The target is PTS lactose/cellobiose transporter subunit IIA from Erysipelotrichaceae.

Target sequence: MTKDELDMVSFGIIADAGDGKSYAFDALSAARKGDFGSCEALLAKARAAIEKGRRAQTDLLFAEMNGEHHEVNVLLVHSQDHLMDAMQTMDLVTELIVQIKEQKKLEKRVEELERRIEK

Starting minibinder sequence: SKTPAETASEIFELVRNGEATVESVAAVLLEALRENGESRISGEEVKAILRALKELARAKGERISSADLLIVAQAFEEVNFQ

Structure prediction before any mutation:
């Protein structure tokens, strides 16, 4: 793999991780609005984008194991930071969405009880 | 509107002139967003801009240094995530 090709792969990982992070935050926003259909679709897009970045990283690892030695440069290292950041963002957003769903269930229960008390 | 090729051309001129900084490249990207009515640069647009940038360098027999590519990458981050 040429240096230019490695830089292209590294930049691609940054781009895919960025999409994953953006989709994850969009999913969180949809969940806050109660739009769980859009939330699930956006989470699926986030996972797909992160998997593209993970696959590109894995391909570099397999090339190294097969004797294709790459010089590590700052751009490659930076791409790994972005991939890890997107994966962590996905995990945190997933947990926040769970809490939002629980909060909305509780809100509906409180509203239902209030209606019965007012009768 | 502004295509990825047009955006890449502006970035390439900054690089060639030794004027590529995170700020100057970010300004090009922000103008492209404004012209396209977009709030962020998608990963597919990032890849398209990078492909066009590589093609411009190849066509002119020039190379884009890893340092300049890092500047470009950081500018995308500033525009999309700060």
């Amino acid at each position: 793999m040429t240096k230019d090709e490695l830089d292209m792969v590294s930049f691609g990982i940054i781009a895919d991780a960025g999409d994953g992070k953006s989709y994850a935050f969009d999913a969180l926003s949809a969940a806050r609005k109660g739009d769980f259909g859009s939330c699930e679709a956006l989470l699926a897009k986030a996972r797909a984008a992160i998997e593209k970045g993970r696959r590109a990283q894995t391909d570099l690892l397999f090339a190294e194991m097969n004797g294709e030695h790459h010089e590590v440069n700052v751009l490659l290292v930076h791409s790994q930071d972005h991939l890890m950041d997107a994966m962590q963002t996905m995990d945190l957003v997933t947990e926040l969405i769970v809490q939002i769903k629980e909060q909305k269930k509780l809100e509906k229960r409180v509203e239902e009880l209030e209606r019965r008390i007012e009768k | 509107s502004k295509t990825p090729a047009e955006t890449a051309s502006e970035i390439f001129e900054l690089v060639r002139n030794g004027e590529a900084t995170v700020e100057s490249v970010a300004a090009v990207l922000l103008e492209a967003l404004r012209e396209n009515g977009e709030s962020r640069i998608s990963g597919e647009e990032v890849k398209a801009i990078l492909r066009a940038l590589k093609e411009l360098a190849r066509a002119k027999g020039e190379r884009i240094s890893s340092a300049d590519l890092l500047i470009v990458a950081q500018a995308f981050e500033e525009v999309n995530f700060q």

All structures and binding outcomes here are predicted by computer, not measured at the bench.

## Mutant 1: E77I

On the binder's fourth helix, E77 hydrogen-bonds to the target's H78 and H82. How does E77I compare with the starting design?

Prediction: It probably underperforms.

The mutant has no reliably modelled pose, but a wholly nonpolar side chain may be a poor partner for the histidines. The starting design remains the current lead.

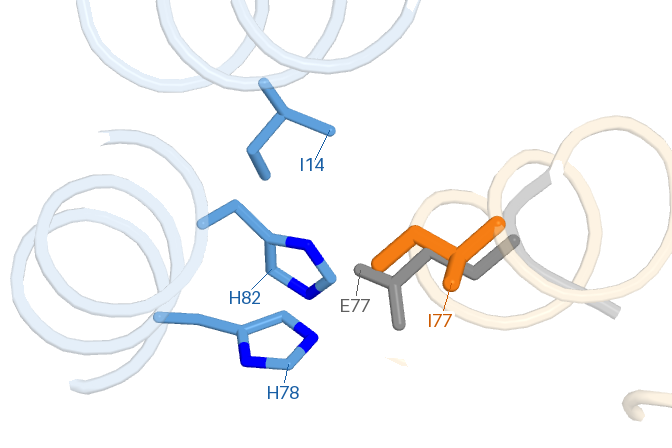
E77I near target I14, H78 and H82, with the old side chain gray, the new one orange and target residues blue. In every panel, a dashed line is a polar contact in that particular model; the text follows the consensus of the predictions, so the two can differ.

## Mutant 2: S42R and G43N

Binder loop residue S42 grazes target D19, while G43, in helix 3, hydrogen-bonds to it through the backbone. Would S42R with G43N make binding worse or better?

Prediction: Far worse.

No dependable pose emerges. Replacing tiny glycine may crowd the close approach to target D19, though either change could be responsible.

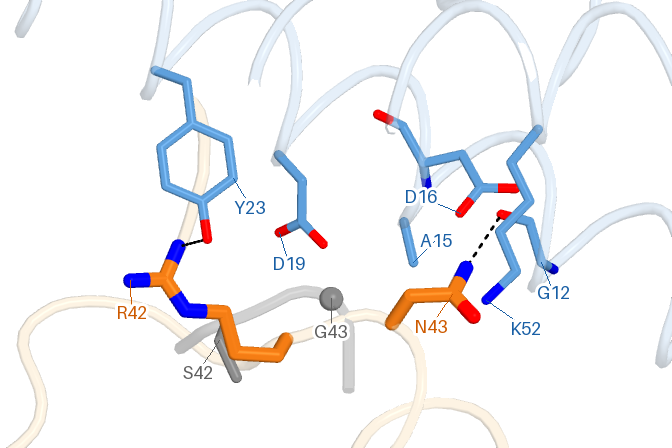
S42R and G43N near target D16, D19 and Y23.

## Mutant 3: F76R

In binder helix 4, F76 rests against target F11. Is F76R an improvement or a regression?

Prediction: An improvement.

Arginine hydrogen-bonds to the backbone of target A15, lies against G18 and forms a salt bridge with D19. These links plausibly outweigh some packing lost elsewhere. The current lead now carries F76R.

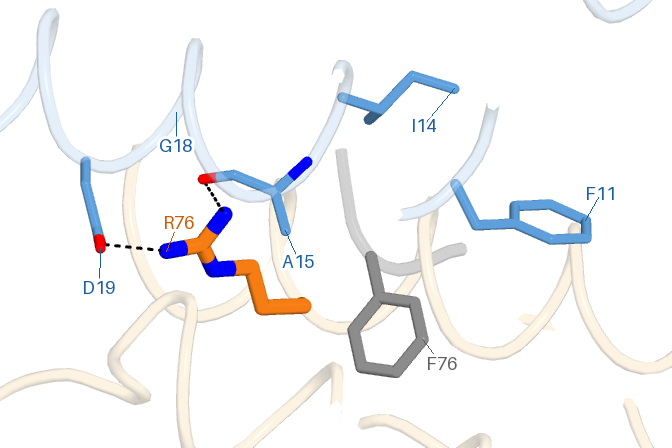
F76R beside target F11, A15, G18 and D19.

## Mutant 4: R76L

The binder's R76 contacts target A15, G18 and D19. Does R76L leave affinity intact?

Prediction: No, affinity is expected to drop.

Leucine settles against target F11, as phenylalanine did. The earlier packing by binder V46, L50 and L69 returns, but apparently cannot replace arginine's polar contacts.

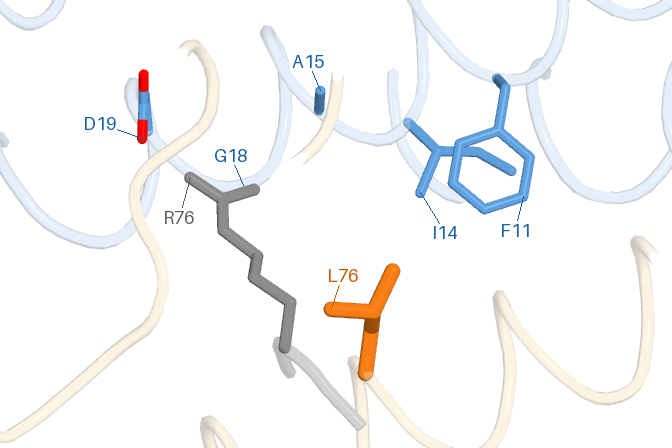
R76L with target F11, A15, G18 and D19.

## Mutant 5: R40Y and S42Y

In the binder's loop, R40 touches target S22 and pairs with D26, while S42 brushes target D19. Were the binder to carry R40Y and S42Y, how would it fare?

Prediction: Likely far worse than the current lead.

The binder's placement becomes uncertain. Tyrosine cannot keep the salt bridge, and two large rings may crowd the loop, but their effects cannot be separated.

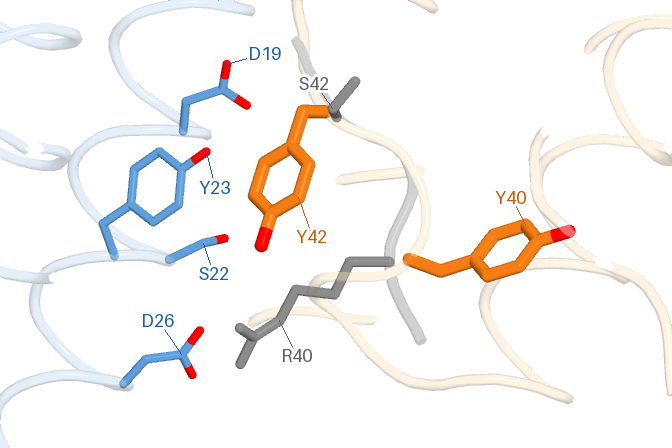
R40Y and S42Y near target D19, S22, Y23 and D26.

## Mutant 6: E77K

In the current lead, E77 sits against target H82. How does the charge reversal E77K measure up?

Prediction: It probably falls short of the current lead.

Lysine makes no lasting contact with the target. A long, positive side chain may be ill suited to this histidine patch.

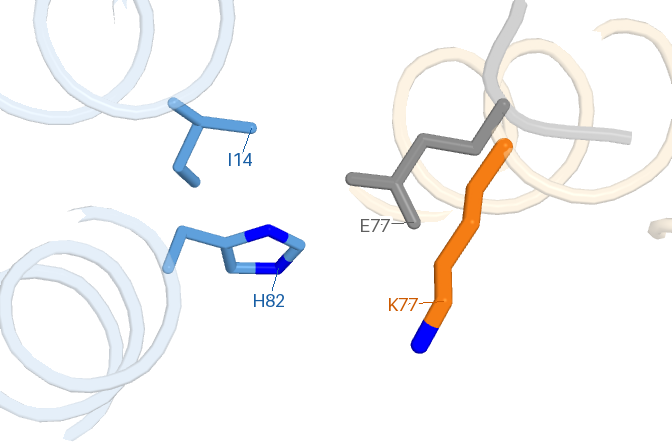
E77K beside target I14 and H82.

## Mutant 7: R76I

R76I puts a branched hydrocarbon in place of the arginine that reaches target A15, G18 and D19. Would it weaken binding or strengthen it?

Prediction: Weaken it.

Isoleucine contacts target F11 instead, and binder E44 loses its salt bridge to target K52. As with leucine, giving up arginine's contacts is the likely cost.

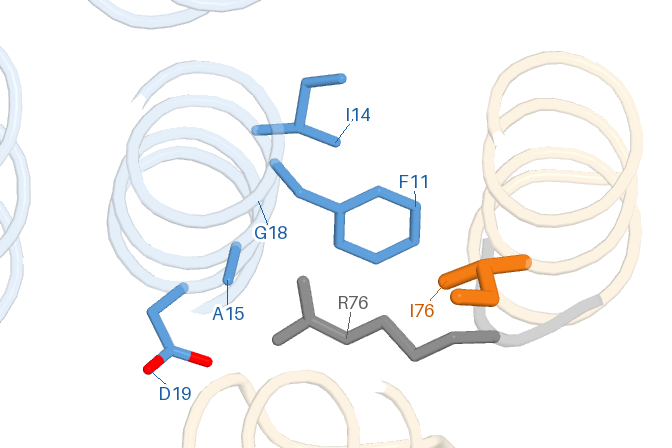
R76I among target F11, A15, G18 and D19.

## Mutant 8: S66F and L70I

On binder helix 4, S66 hydrogen-bonds to target D7, and L70 leans on target F11. For binding, is S66F with L70I a step forward or back?

Prediction: A large step back.

There is no trustworthy pose to inspect. Phenylalanine may be too bulky for serine's place, and isoleucine's branching may disturb the helix packing, but neither is tested alone.

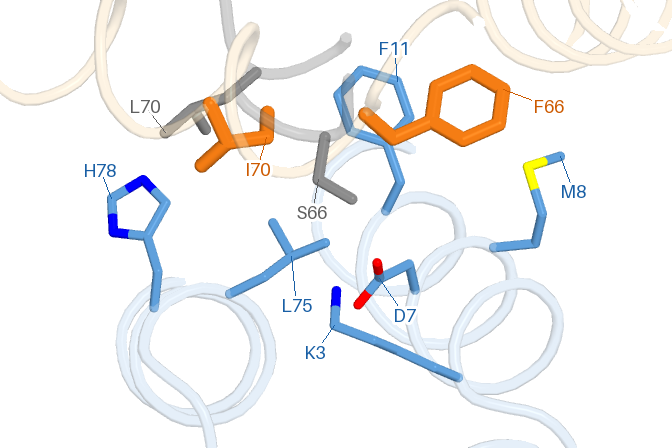
S66F and L70I near target D7, F11, L75 and H78.

## Mutant 9: L50Q and S66Y

L50, in binder helix 3, meets target F11, while S66 bonds to target D7. Is affinity preserved with L50Q and S66Y?

Prediction: No, computed affinity falls sharply.

Glutamine still touches target F11, but tyrosine only skims D7 and F11, and the hydrogen bond is gone. Both that loss and a polar amide on a greasy surface could contribute.

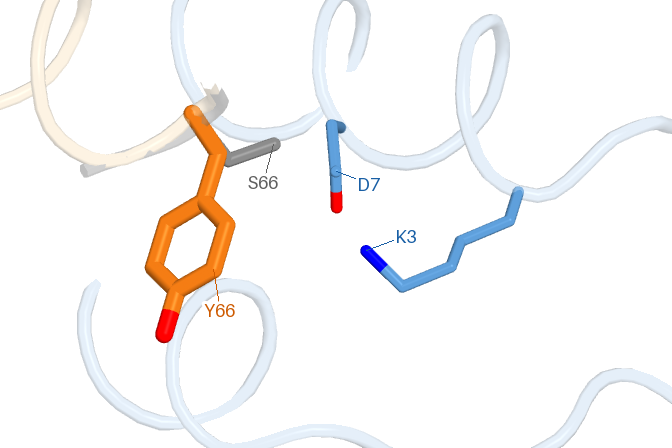
S66Y beside target K3 and D7.

## Mutant 10: R76M

Methionine is flexible but uncharged, unlike the binder's R76, which pairs with target D19 and touches A15 and G18. How would the binder fare with R76M?

Prediction: Likely worse than the current lead.

Methionine also turns to target F11. A salt bridge appears between binder R63 and target D4, but seemingly does not compensate for leaving the patch around target A15.

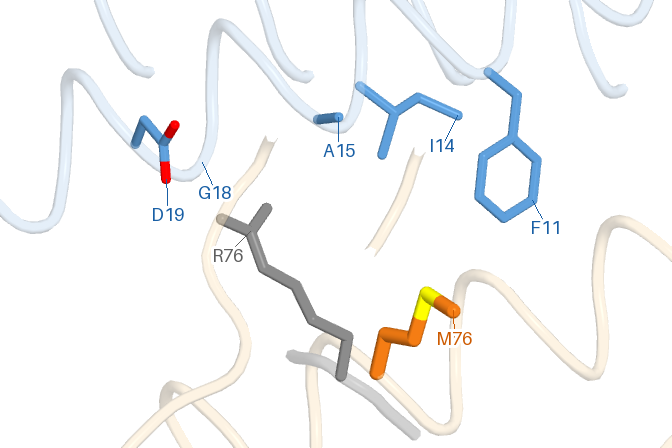
R76M near target F11, A15, G18 and D19.

## Mutant 11: R76Y

R76Y offers a hydroxyl-tipped ring where arginine engages target A15, G18 and D19. How does it compare with the current lead?

Prediction: It probably outperforms it.

Tyrosine lies against target I14 and A15. Binder V46 and L50 regain their packing with target F11 and M8, respectively, and binder S66 adds a hydrogen bond to target N73. So position 76 does not need a salt bridge. Tyrosine and arginine both reach target A15, which may explain their advantage over side chains that meet only F11. Y76 is carried forward.

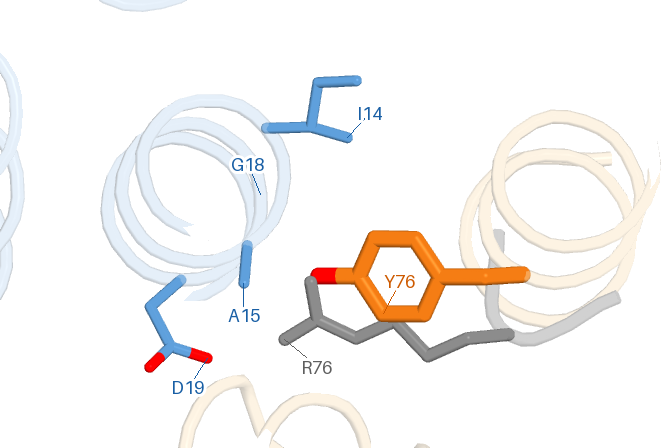
R76Y beside target I14, A15, G18 and D19.

## Mutant 12: L50A and K54L

In binder helix 3, L50 covers target M8 and F11, while K54 touches target M8 and forms a salt bridge with D4. Would L50A with K54L make binding worse or better?

Prediction: Much worse.

Both new residues keep their packing partners, but the salt bridge disappears, as do binder S66's hydrogen bonds and Y76's contact with target I14. Losing the charge pair may matter, although this mutant cannot isolate it.

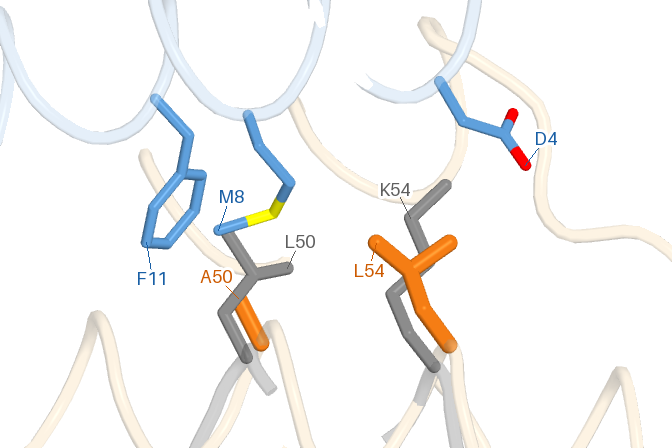
L50A and K54L with target D4, M8 and F11.

## Mutant 13: L50W and L69K

Binder L50 sits on target M8 and F11, and L69, in helix 4, on target D7 and L75. Is L50W with L69K an improvement or a regression?

Prediction: A large regression.

Tryptophan keeps the same partners. Lysine forms a salt bridge with target D7 but leaves L75, and binder K54 loses its salt bridge to target D4 and its contact with M8. Crowding by tryptophan or lost hydrophobic packing at 69 could be to blame.

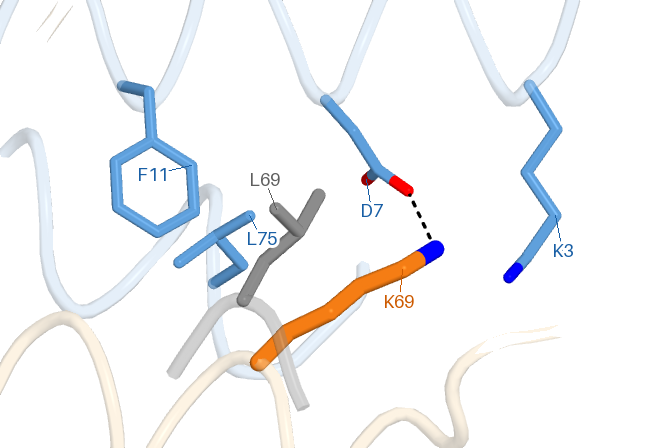
L69K near target D7, F11 and L75.

## Mutant 14: A20L and L50A

A20 lies in a binder loop with no persistent target contact, while L50 meets target M8 and F11. Do A20L and L50A leave affinity unchanged?

Prediction: No, modelled affinity rises greatly.

Binder A50 still touches target M8 and F11, binder L69 picks up target F11, and binder S66 trades its hydrogen bonds for packing against target L75. L20 makes no lasting target contact, so the contacts do not readily explain such a large gain. L50A also appears in mutant 12, suggesting that the accompanying change matters a great deal. Both changes join the current lead.

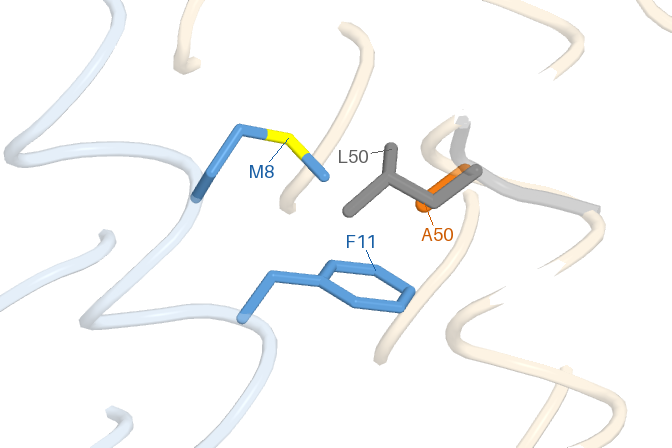
L50A beside target M8 and F11.

## Mutant 15: Q74K

Q74, on binder helix 4, makes only glancing contact with target H78. Were the binder to carry Q74K, how would it do?

Prediction: Likely on par with the current lead.

Lysine's contact with target H78 is just as faint, so this position probably contributes little. The change is not kept.

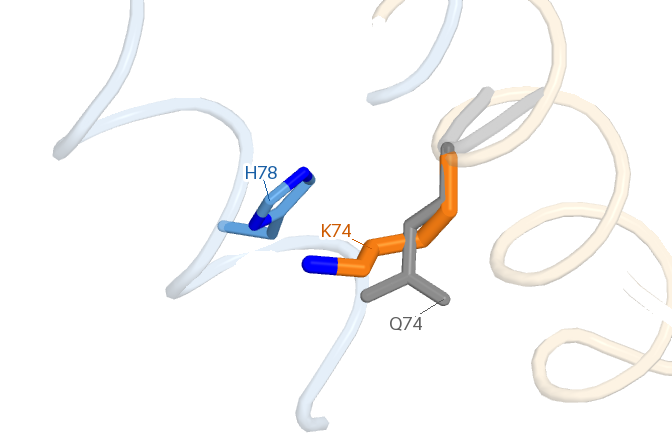
Q74K next to target H78.

## Mutant 16: E77T and F81E

On binder helix 4, E77 hydrogen-bonds to target H78 and H82, and F81 lies over target G18 and K21. How does E77T with F81E compare with the current lead?

Prediction: It probably matches it.

Threonine touches target H82 without those hydrogen bonds, and glutamate scarcely reaches target K21. Hydrogen bonds gained elsewhere may compensate: binder S66 to target D7 and N73, and binder Y76 to the backbone of target A15. Neither change is kept.

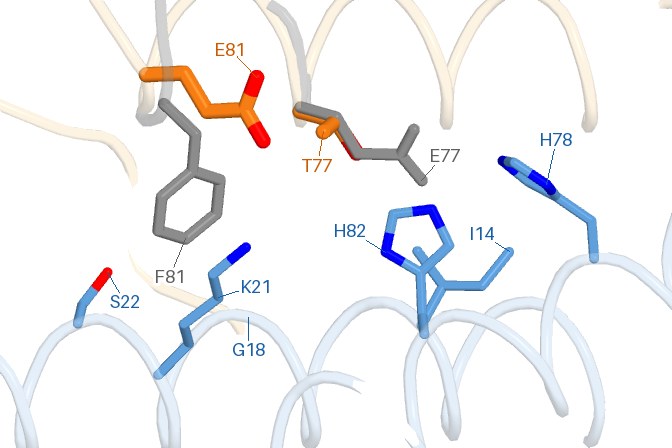
E77T and F81E near target G18, K21, H78 and H82.

## The best design

Mutant 14 ranks highest. It differs from the start by A20L, L50A and F76Y, and is predicted to bind far better, with a confidently modelled interface.

Final sequence: SKTPAETASEIFELVRNGELTVESVAAVLLEALRENGESRISGEEVKAIARALKELARAKGERISSADLLIVAQAYEEVNFQ

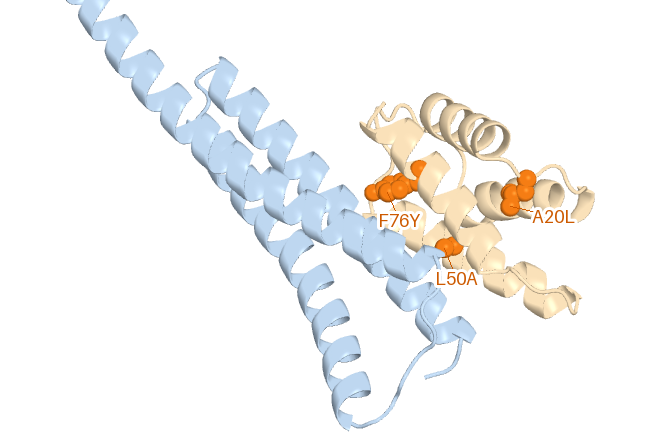
The whole final complex, with the target pale blue, the binder pale orange and side chains that differ from the start as orange spheres.

## What this target wants

The predictions favor a hydrophobic face, built from binder V46, A50, L69, L70, V72 and A73, over the target surface around M8, F11, I14 and L75. At binder position 76, they prefer a side chain that reaches target A15: tyrosine first, then arginine, ahead of phenylalanine, leucine, isoleucine and methionine. Alanine at 50 is favored together with leucine at 20, though neither is tested alone.

Around that face, the best model pairs binder R40, K47 and K54 with target D26, D16 and D4, and binder E44 with target K52. It keeps small residues at binder positions 42, 43 and 66, with the G43 backbone bonded to target D19. Facing the target's histidines, glutamate at 77 beats isoleucine and lysine, while threonine is tolerated alongside F81E.

The predictions argue against added bulk at binder positions 42, 43 and 66, removing the positive charge at 40 or 54, glutamine or tryptophan at 50, and lysine at 69. Each of these warnings comes from a double mutant, so the blame on any single change remains uncertain.